# Swapping side chains on a minibinder for a rhodanese-like protein

The starting design is a 73-residue minibinder that lays two helices against its target, a rhodanese-like domain-containing protein from Bacteroidota. Every structure here is predicted, and every verdict on binding is computed from those models rather than measured.

Target sequence: MIAVFMASQCVYGQQTASCEQAEFDAEVRRYLSFEVHAIDVSTLWDKREDVIILDARESEEYRVSHIPGAIHVGYRQFDPKSLESIPKEASIVVYCSIGYRSEKIAGRIQDAGFKHVENVFGSIFEWTNRGYPLVDARGEPTERLHTYSRKWSRWVNHPSVIKTW

Starting binder: QQQSQESIRRQIALRIMMIRFRRRIKRAAERAGPKTRKILRKLYRLFAYLTRILIAQLEREAAEEEEQQHQQQ

Predicted complex (target, then binder):
Amino acid sequence: MIAVFMASQCVYGQQTASCEQAEFDAEVRRYLSFEVHAIDVSTLWDKREDVIILDARESEEYRVSHIPGAIHVGYRQFDPKSLESIPKEASIVVYCSIGYRSEKIAGRIQDAGFKHVENVFGSIFEWTNRGYPLVDARGEPTERLHTYSRKWSRWVNHPSVIKTW
Amino acid sequence: QQQSQESIRRQIALRIMMIRFRRRIKRAAERAGPKTRKILRKLYRLFAYLTRILIAQLEREAAEEEEQQHQQQ
Repeated sequence: MIAVFMASQCVYGQQTASCEQAEFDAEVRRYLSFEVHAIDVSTLWDKREDVIILDARESEEYRVSHIPGAIHVGYRQFDPKSLESIPKEASIVVYCSIGYRSEKIAGRIQDAGFKHVENVFGSIFEWTNRGYPLVDARGEPTERLHTYSRKWSRWVNHPSVIKTW
Repeated sequence: QQQSQESIRRQIALRIMMIRFRRRIKRAAERAGPKTRKILRKLYRLFAYLTRILIAQLEREAAEEEEQQHQQQ
């Protein structure tokens, strides 16, 4: 009984990624299937210098701002051949606005044989809400964030952020 | 299209080099004395700086190519 309970706790621990705000957390969960392991933005922050960070948003969104060090691979134009030089054992983290598009891209990367692929739960919206840094197309710090649409902008609520759509 | 993929590949290659170099420096620093650790930190900072410059240059070149292709269409 105790060993079974402890094993169950370990499985739940792998799927306990969350957003700080309960309403946003629930909204993100409605869109994710969790076919790809999802991590918190705080986990990404801790390991950001040791992983390949891929931005699965459109060019317009990326150019407004992105997570420092992220490489733009896109959503509609994503091509797995862009990753052909990466060792299959490399650690890859994919993000988008909230985690939906990036879950799909991460799944395709896993299907291509990559062994360590993770999605970011709440993605750049949660990253921004927690006050983590953003950089613009020139690599300079910025407070601007493209929120995909006016509808989705409601989920970005850090007081310093200048929202565009 | 092929140009965009090549820029992504080059950026990823530089990122991988940076990650591998960071790991090697950390391993060496764990075995090193204080004087050698200081030198290793300086080497890492220099390498990371140069790599960020190269990545920023690749991003600027990709953006300029995108603009030129748009203007030619």

Residues belong to the binder unless marked as the target's. On helix 1, Ile8, Gln11, Ile12 and Ile16 cover a largely hydrophobic patch that includes target Ile52, Ile71, Val73 and Ile86. At one end, Gln5 hydrogen-bonds to target Asp79 and Arg9 pairs with target Glu84. At the other, Arg15, Ile19 and Arg22 meet the target loop from Arg48 to Val51. Helix 2 adds polar contacts through Tyr44, Glu59 and Glu66.

Each step makes one or more swaps in the parent, the best design so far.

## Step 1: Ile8→Leu + Arg15→Gln + Arg22→Leu + Glu66→Asp

Scoring these swaps places predicted binding far below the parent's. In the parent, Arg15 hydrogen-bonds to the backbone of target Arg48 and Val51, and Arg22 forms salt bridges with target Glu49 and Asp50. The variant has no reliable pose. Removing positive charges beside this acidic loop is a plausible cause, though no swap is isolated.

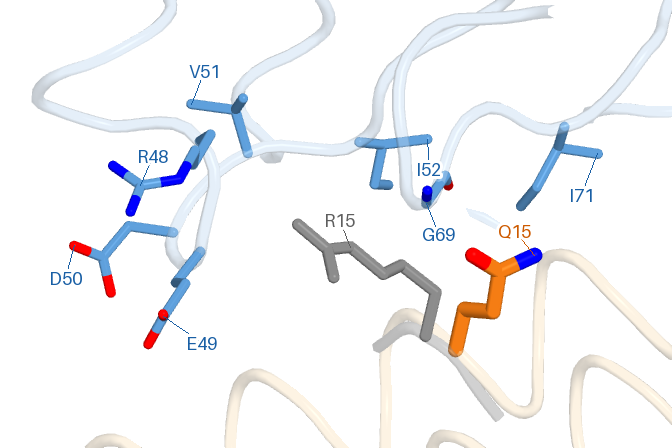
Arg15→Gln overlaid on the parent's pose near target Arg48, Glu49 and Val51, with the old side chain gray, the new one orange and target residues blue. In every panel, a dashed line is a polar contact in that particular model; the description keeps to bonds found in a majority of the models.

## Step 2: Arg15→Tyr + Arg20→Ala

With this pair, the binder is predicted to underperform the parent badly, and it cannot be placed with confidence. Arg20 only grazes target Pro87 in the parent, so suspicion falls on position 15, where a rigid, neutral ring may be a poor substitute for a flexible, charged hydrogen-bond donor.

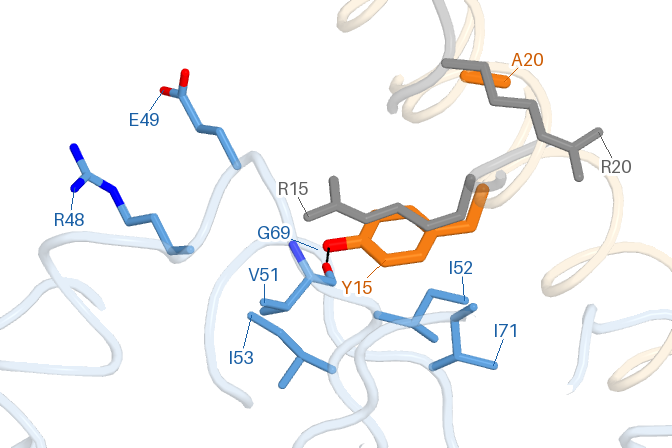
Arg15→Tyr + Arg20→Ala, with target Arg48, Glu49, Val51 and Ile52.

## Step 3: Tyr44→His

The binder bearing this swap is expected to stick about as well as the parent, which stays. Tyr44 hydrogen-bonds to target Glu49, whereas the shorter histidine hardly reaches it. That bond seems dispensable, perhaps because Arg22 also engages the same carboxylate.

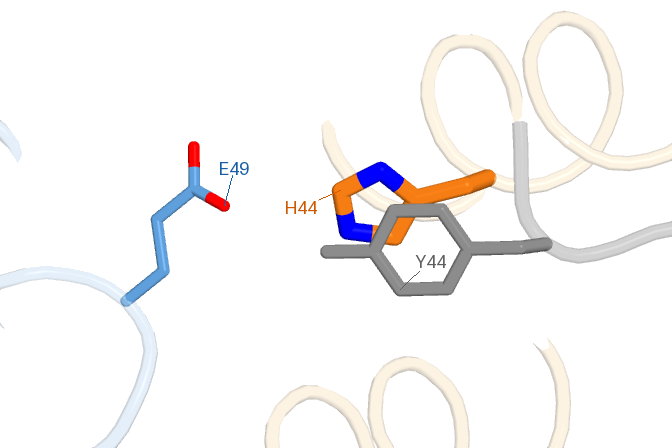
Tyr44→His beside target Glu49.

## Step 4: Ile8→Leu + Arg15→Tyr

Modelling puts this pair far below the parent and yields no trustworthy pose. Leucine stays hydrophobic but changes the branching where Ile8 rests on target Val73 and Ser82. Its effect cannot be separated out, but replacing Arg15 is common to all the large losses so far.

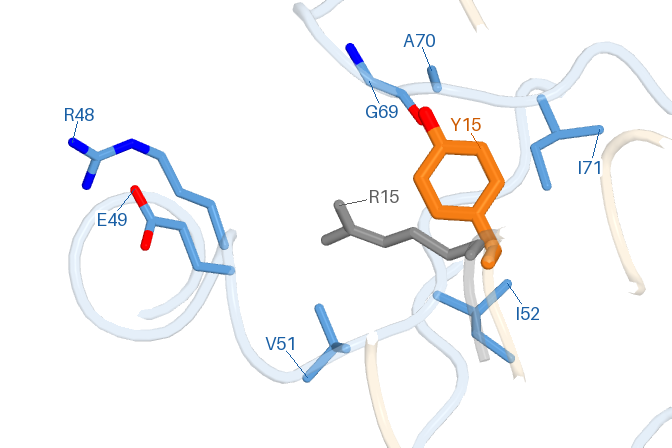
Arg15→Tyr near target Arg48, Val51, Ile52 and Ile71.

## Step 5: Arg9→Met + Ile19→Val

Assessed computationally, this variant underperforms the parent. Met9 still lies against target Ser82 but loses arginine's salt bridge to target Glu84 and hydrogen bond to the backbone of target Lys81. The smaller Val19 keeps target Asp50 and lets go of target Val51. Either loss could explain the drop.

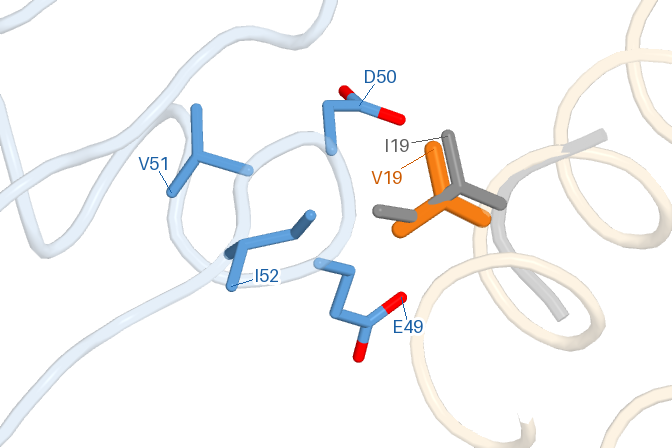
Ile19→Val beside target Asp50 and Val51.

## Step 6: Arg9→Asp + Ile12→Leu + Ile19→Arg + Tyr44→Ala

With these swaps, the binder is predicted to stick far worse than the parent. No dependable pose emerges. Asp9 would bring a negative charge toward target Glu84, and Arg19 would put a long, charged chain where isoleucine fits against the target loop. Both are suspects, but all four swaps may contribute.

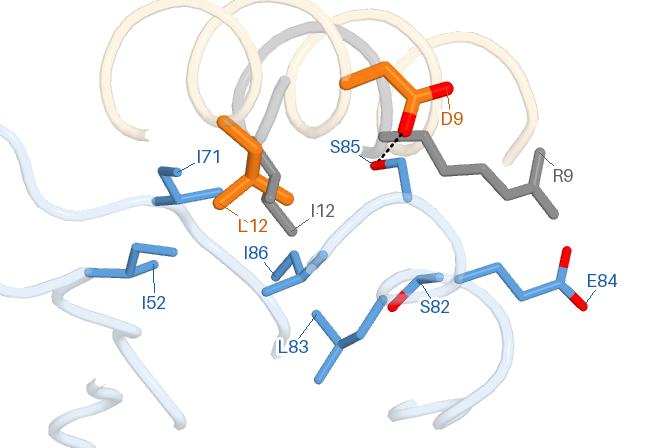
Ile12→Leu + Arg9→Asp near target Ile71, Glu84 and Ile86.

## Step 7: Gln11→Arg

Scoring places this swap level with the parent in predicted binding, so it is not kept. Glutamine and arginine both lean on target Ile71, which suggests that the contact relies on the side chain's carbon stem more than its polar tip.

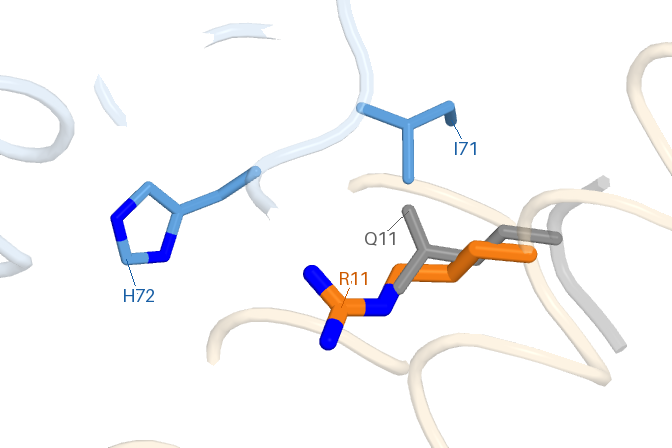
Gln11→Arg beside target Ile71 and His72.

## Step 8: Ile19→Lys

In the model, this single swap leaves the binder far behind the parent, without a convincing pose. Lysine might look attractive near target Glu49 and Asp50, but Ile19 makes packing contacts with target Asp50 and Val51. The site apparently needs a branched hydrophobic shape more than another positive charge.

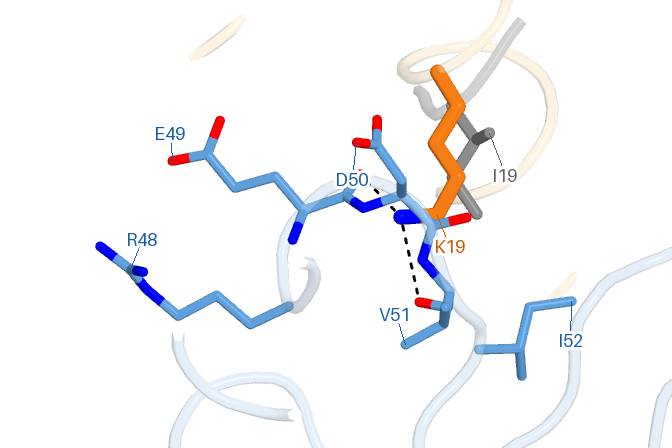
Ile19→Lys near target Glu49, Asp50 and Val51.

## Step 9: Arg9→Ser + Ile12→Val + Arg15→Lys + Glu66→Ile

This variant is expected to hold on about as well as the parent, which is retained. Ser9 trades arginine's contacts for a hydrogen bond to target Ser85, and Val12 keeps target Ile71 and Ile86 while adding target Ile52. Ile66 loses the salt bridge to target Arg63. Lys15 gives up the backbone hydrogen bonds and rests on target Ile52, hinting that a long, positive side chain matters more there than those particular bonds.

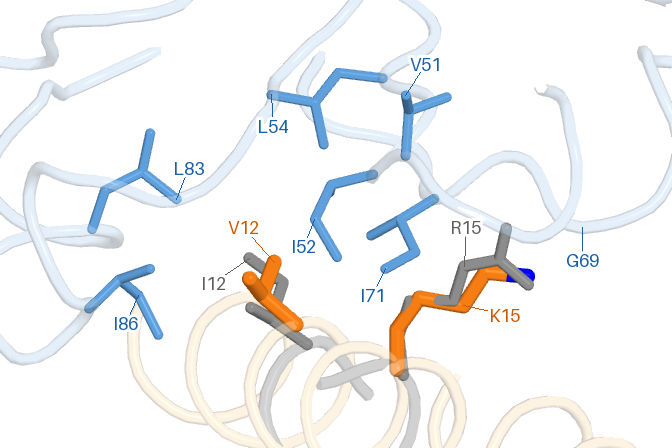
Arg15→Lys + Ile12→Val with target Ile52, Ile71 and Ile86.

## Step 10: Gln5→Phe + Ile12→Arg + Arg15→Ala

Computed binding for this trio falls far below the parent's, and the pose is unresolved. Arg12 would push a charge between target Ile71 and Ile86, while Ala15 is too short to make arginine's bonds to the target loop. Either could be costly, as could losing Gln5's hydrogen bond to target Asp79.

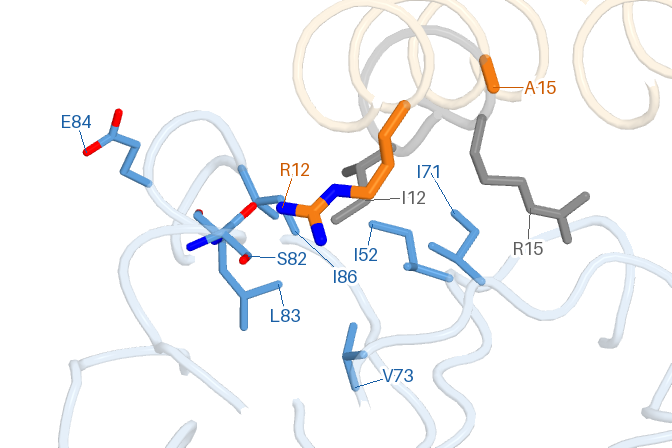
Ile12→Arg + Arg15→Ala overlaid on the parent's pose, with target Ile52, Ile71 and Ile86.

## Step 11: Ser4→Met

With this swap, the binder is predicted to outperform the parent and becomes the new one. Neither residue at this early helix 1 position holds a contact with the target, although Ile12 now reaches target Ile52. Methionine favors helices more than serine does, so the benefit may be indirect.

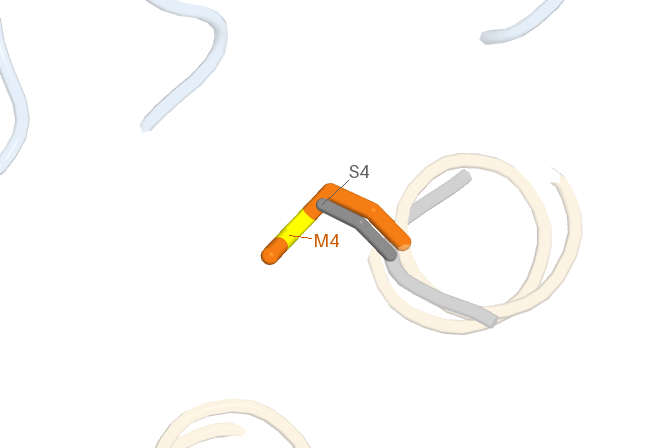
Ser4→Met, with no target residue near enough to draw.

## Step 12: Gln11→Asp + Glu59→Val

The binder bearing this pair is modelled as sticking worse than the parent, so both swaps are dropped. Asp11 still touches target Ile71, but Val59 cannot make glutamate's hydrogen bond to target Tyr62. Packing also thins at Gln5, Arg9 and Ile12, which may outweigh a salt bridge gained between Arg9 and target Glu84.

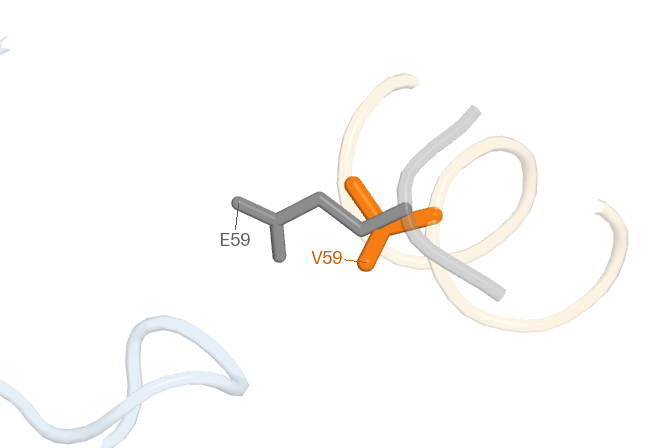
Glu59→Val, with the parent overlaid on the new pose and no target residue near enough to draw.

## Step 13: Ile39→Arg + Ala63→Glu

Scoring places these helix 2 swaps above the parent in predicted binding, and both carry forward. Position 39 has no lasting target contact before or after. Binder Glu63 brushes the oppositely charged target Arg63, while Glu66 loses its salt bridge to that residue. These contacts do not clearly explain the gain.

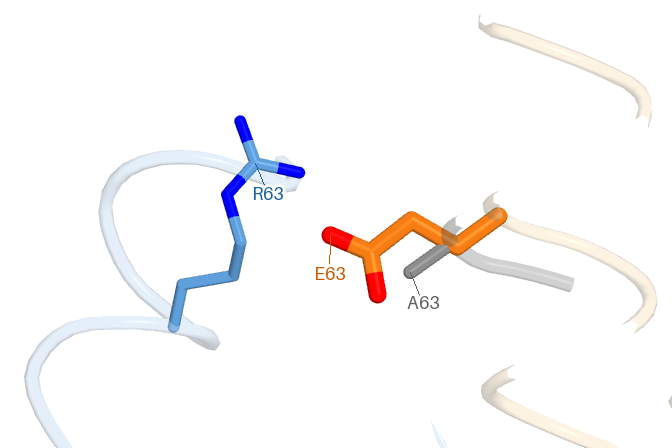
The binder's Ala63→Glu beside target Arg63.

## Step 14: Gln5→Val

Assessed in the model, this variant performs like the parent and is set aside. Valine loses the hydrogen bond to target Asp79 but nestles against it and target Lys81, while Arg9 stops packing against target Glu84. The gains and losses seem to cancel.

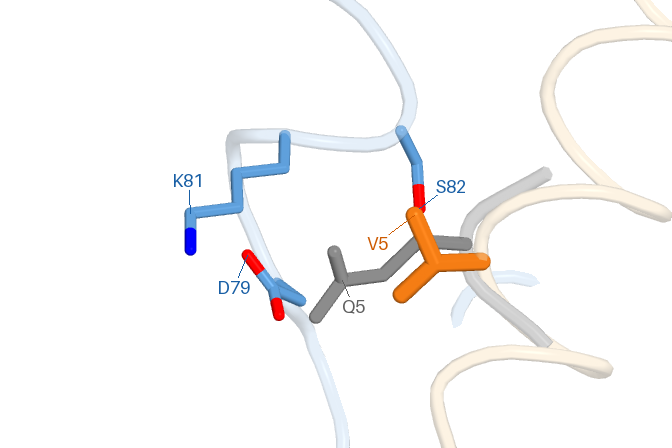
Gln5→Val near target Asp79, Lys81 and Ser82.

## Step 15: Ile12→Trp + Ile19→Lys

With this pair, the binder is expected to stick far worse than the parent, and no credible pose appears. Tryptophan may be too bulky for Ile12's place among target Ile52, Ile71 and Ile86. However, Lys19 alone gives a large loss in step 8, so tryptophan's own cost is unknown.

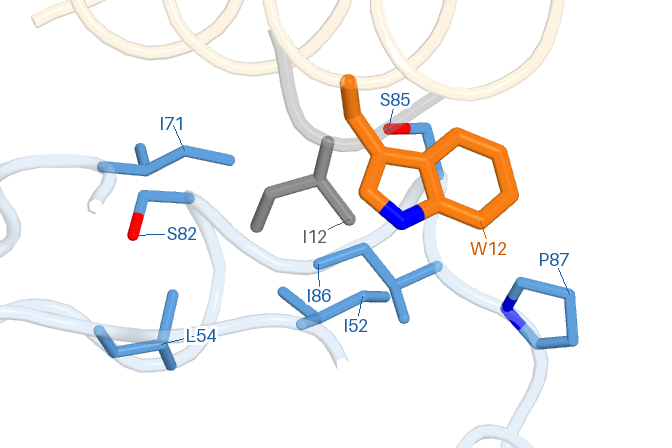
Ile12→Trp among target Ile52, Ile71 and Ile86.

## Step 16: Gln3→Leu + Met17→Ala + Met18→Leu + Glu67→Arg

The prediction puts this set above the parent, and it becomes the new parent. None of these positions, three on helix 1 and one on helix 2, consistently touches the target before or after. The contacts offer no explanation, though an effect on the binder's own fold is possible.

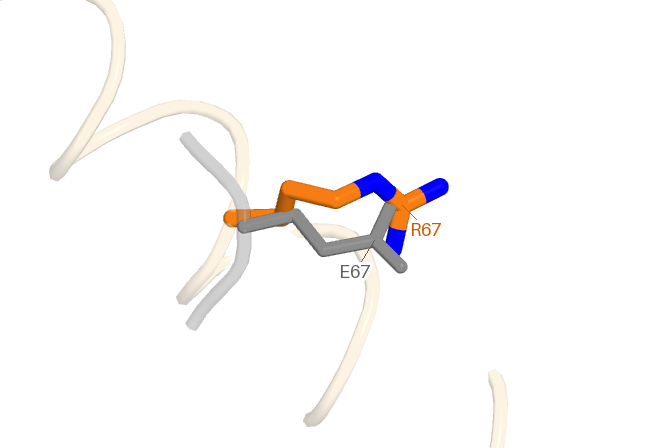
Glu67→Arg, with no target residue close enough to show.

## Step 17: Gln5→Leu + Ile12→Leu + Arg15→Tyr + Ile19→Lys

This variant is computed to underperform the parent by a wide margin, though it does have a pose. Tyr15 keeps the backbone hydrogen bond to target Val51 but loses the one to target Arg48. Lys19 bonds to the backbone of target Asp50 but leaves target Val51, and positions 12 and 16 both lose target Ile52. New contacts, including Leu5 with target Lys81 and Ser82, apparently cannot make up for the disturbed central packing.

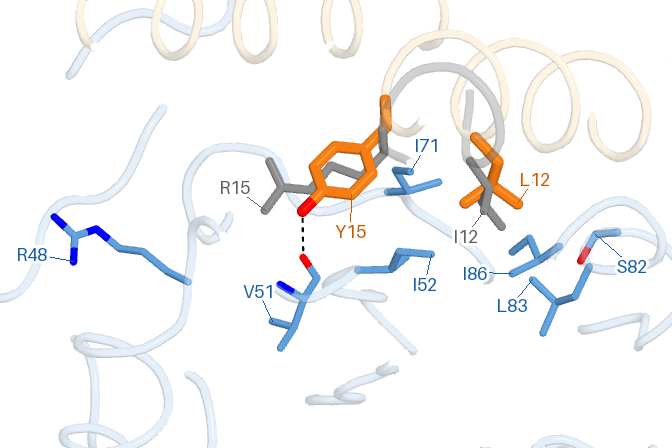
Arg15→Tyr + Ile12→Leu with target Arg48, Val51, Ile52 and Ile71.

## Step 18: Gln5→Arg + Arg9→Glu + Ile12→Tyr + Arg22→Phe

The binder carrying these swaps is predicted to stick far worse than the parent, and its placement is uncertain. Glu9 would face the like charge of target Glu84, Tyr12 could crowd the hydrophobic patch, and Phe22 cannot form salt bridges with target Glu49 and Asp50. Their separate costs are unknown.

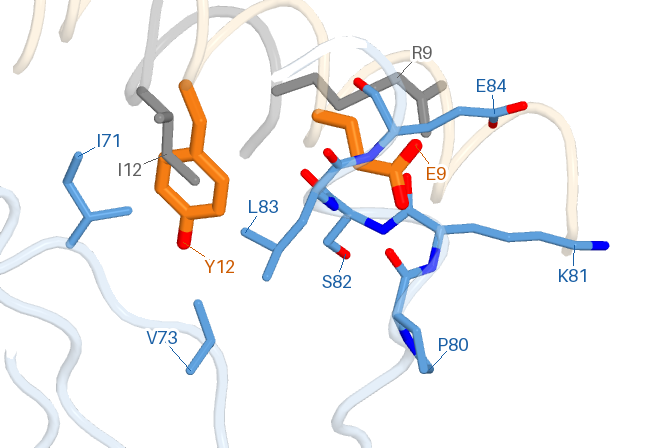
Ile12→Tyr + Arg9→Glu overlaid on the parent's pose, with target Ile71, Ser82 and Glu84.

## Step 19: Gln1→Ser + Gln5→Val + Glu59→Gln

Scoring places this trio above the parent in predicted binding, and it is kept. Ser1, like Gln1, makes no stable target contact. Val5 exchanges a hydrogen bond for packing across target Asp79 and Lys81, and Gln59 only skims target Tyr62 and His72, losing its bond to the former. Elsewhere, Ile12 loses target Ile52, but Arg9 pairs with target Glu84, Tyr44 rests on target Glu49 and Tyr49 hydrogen-bonds to target Glu140. Val5 alone is neutral in step 14, so the gain may reflect the combination settling differently.

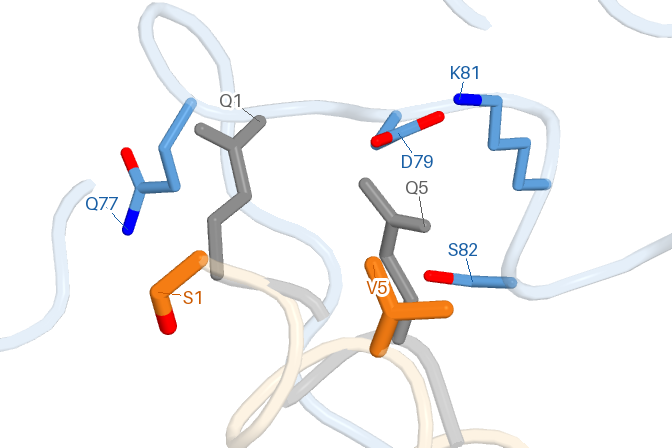
Gln5→Val + Gln1→Ser, with target Gln77, Asp79, Lys81 and Ser82.

## The resulting design

The step 19 design is the best overall, with predicted binding far better than the start's. It carries Gln1→Ser + Gln3→Leu + Ser4→Met + Gln5→Val + Met17→Ala + Met18→Leu + Ile39→Arg + Glu59→Gln + Ala63→Glu + Glu67→Arg, and its interface is modelled with confidence.

Final binder: SQLMVESIRRQIALRIALIRFRRRIKRAAERAGPKTRKRLRKLYRLFAYLTRILIAQLQREAEEEERQQHQQQ

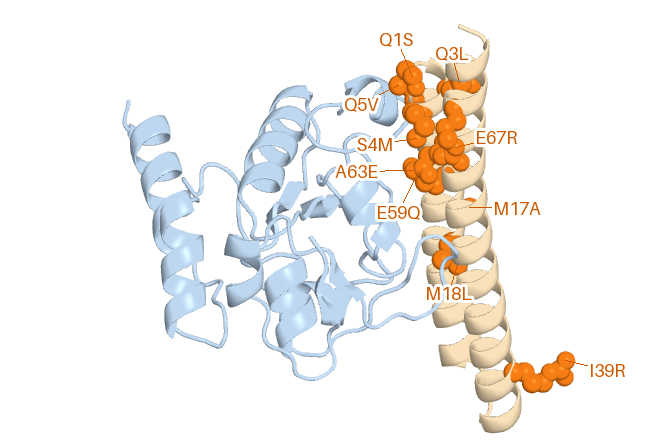
The final complex, with the target pale blue, the binder pale orange and side chains that differ from the start as orange spheres.

## What this target wants from a binder

The predictions favor a hydrophobic stripe on helix 1, with Ile8, Ile12 and Ile16 over target Val73, Ile71, Ile86 and Ile52, and Ile19 against target Asp50 and Val51. Valine is tolerated at position 12 in combination. They also favor positive side chains around that stripe: Arg9 toward target Glu84, arginine or possibly lysine at 15, and Arg22 toward target Glu49 and Asp50.

In the final model, helix 2 extends the interface. Tyr49, Arg52, Ile53, Ala56 and Arg60 line the target loop from Val135 to Glu140, Ile55 meets target Ile71, and binder Glu63 pairs with target Arg63, though none of these is tested alone. Positions 5, 11 and 44 are more permissive, accepting valine, arginine and histidine respectively.

The clearest thing to avoid is lysine at 19. Neutral replacements at 15 or 22, acids at 9, and bulky or charged residues at 12 also look unfavorable, but only on the evidence of combined swaps. Every predicted gain leaves the central residues of the interface in place and changes its edges or positions outside it.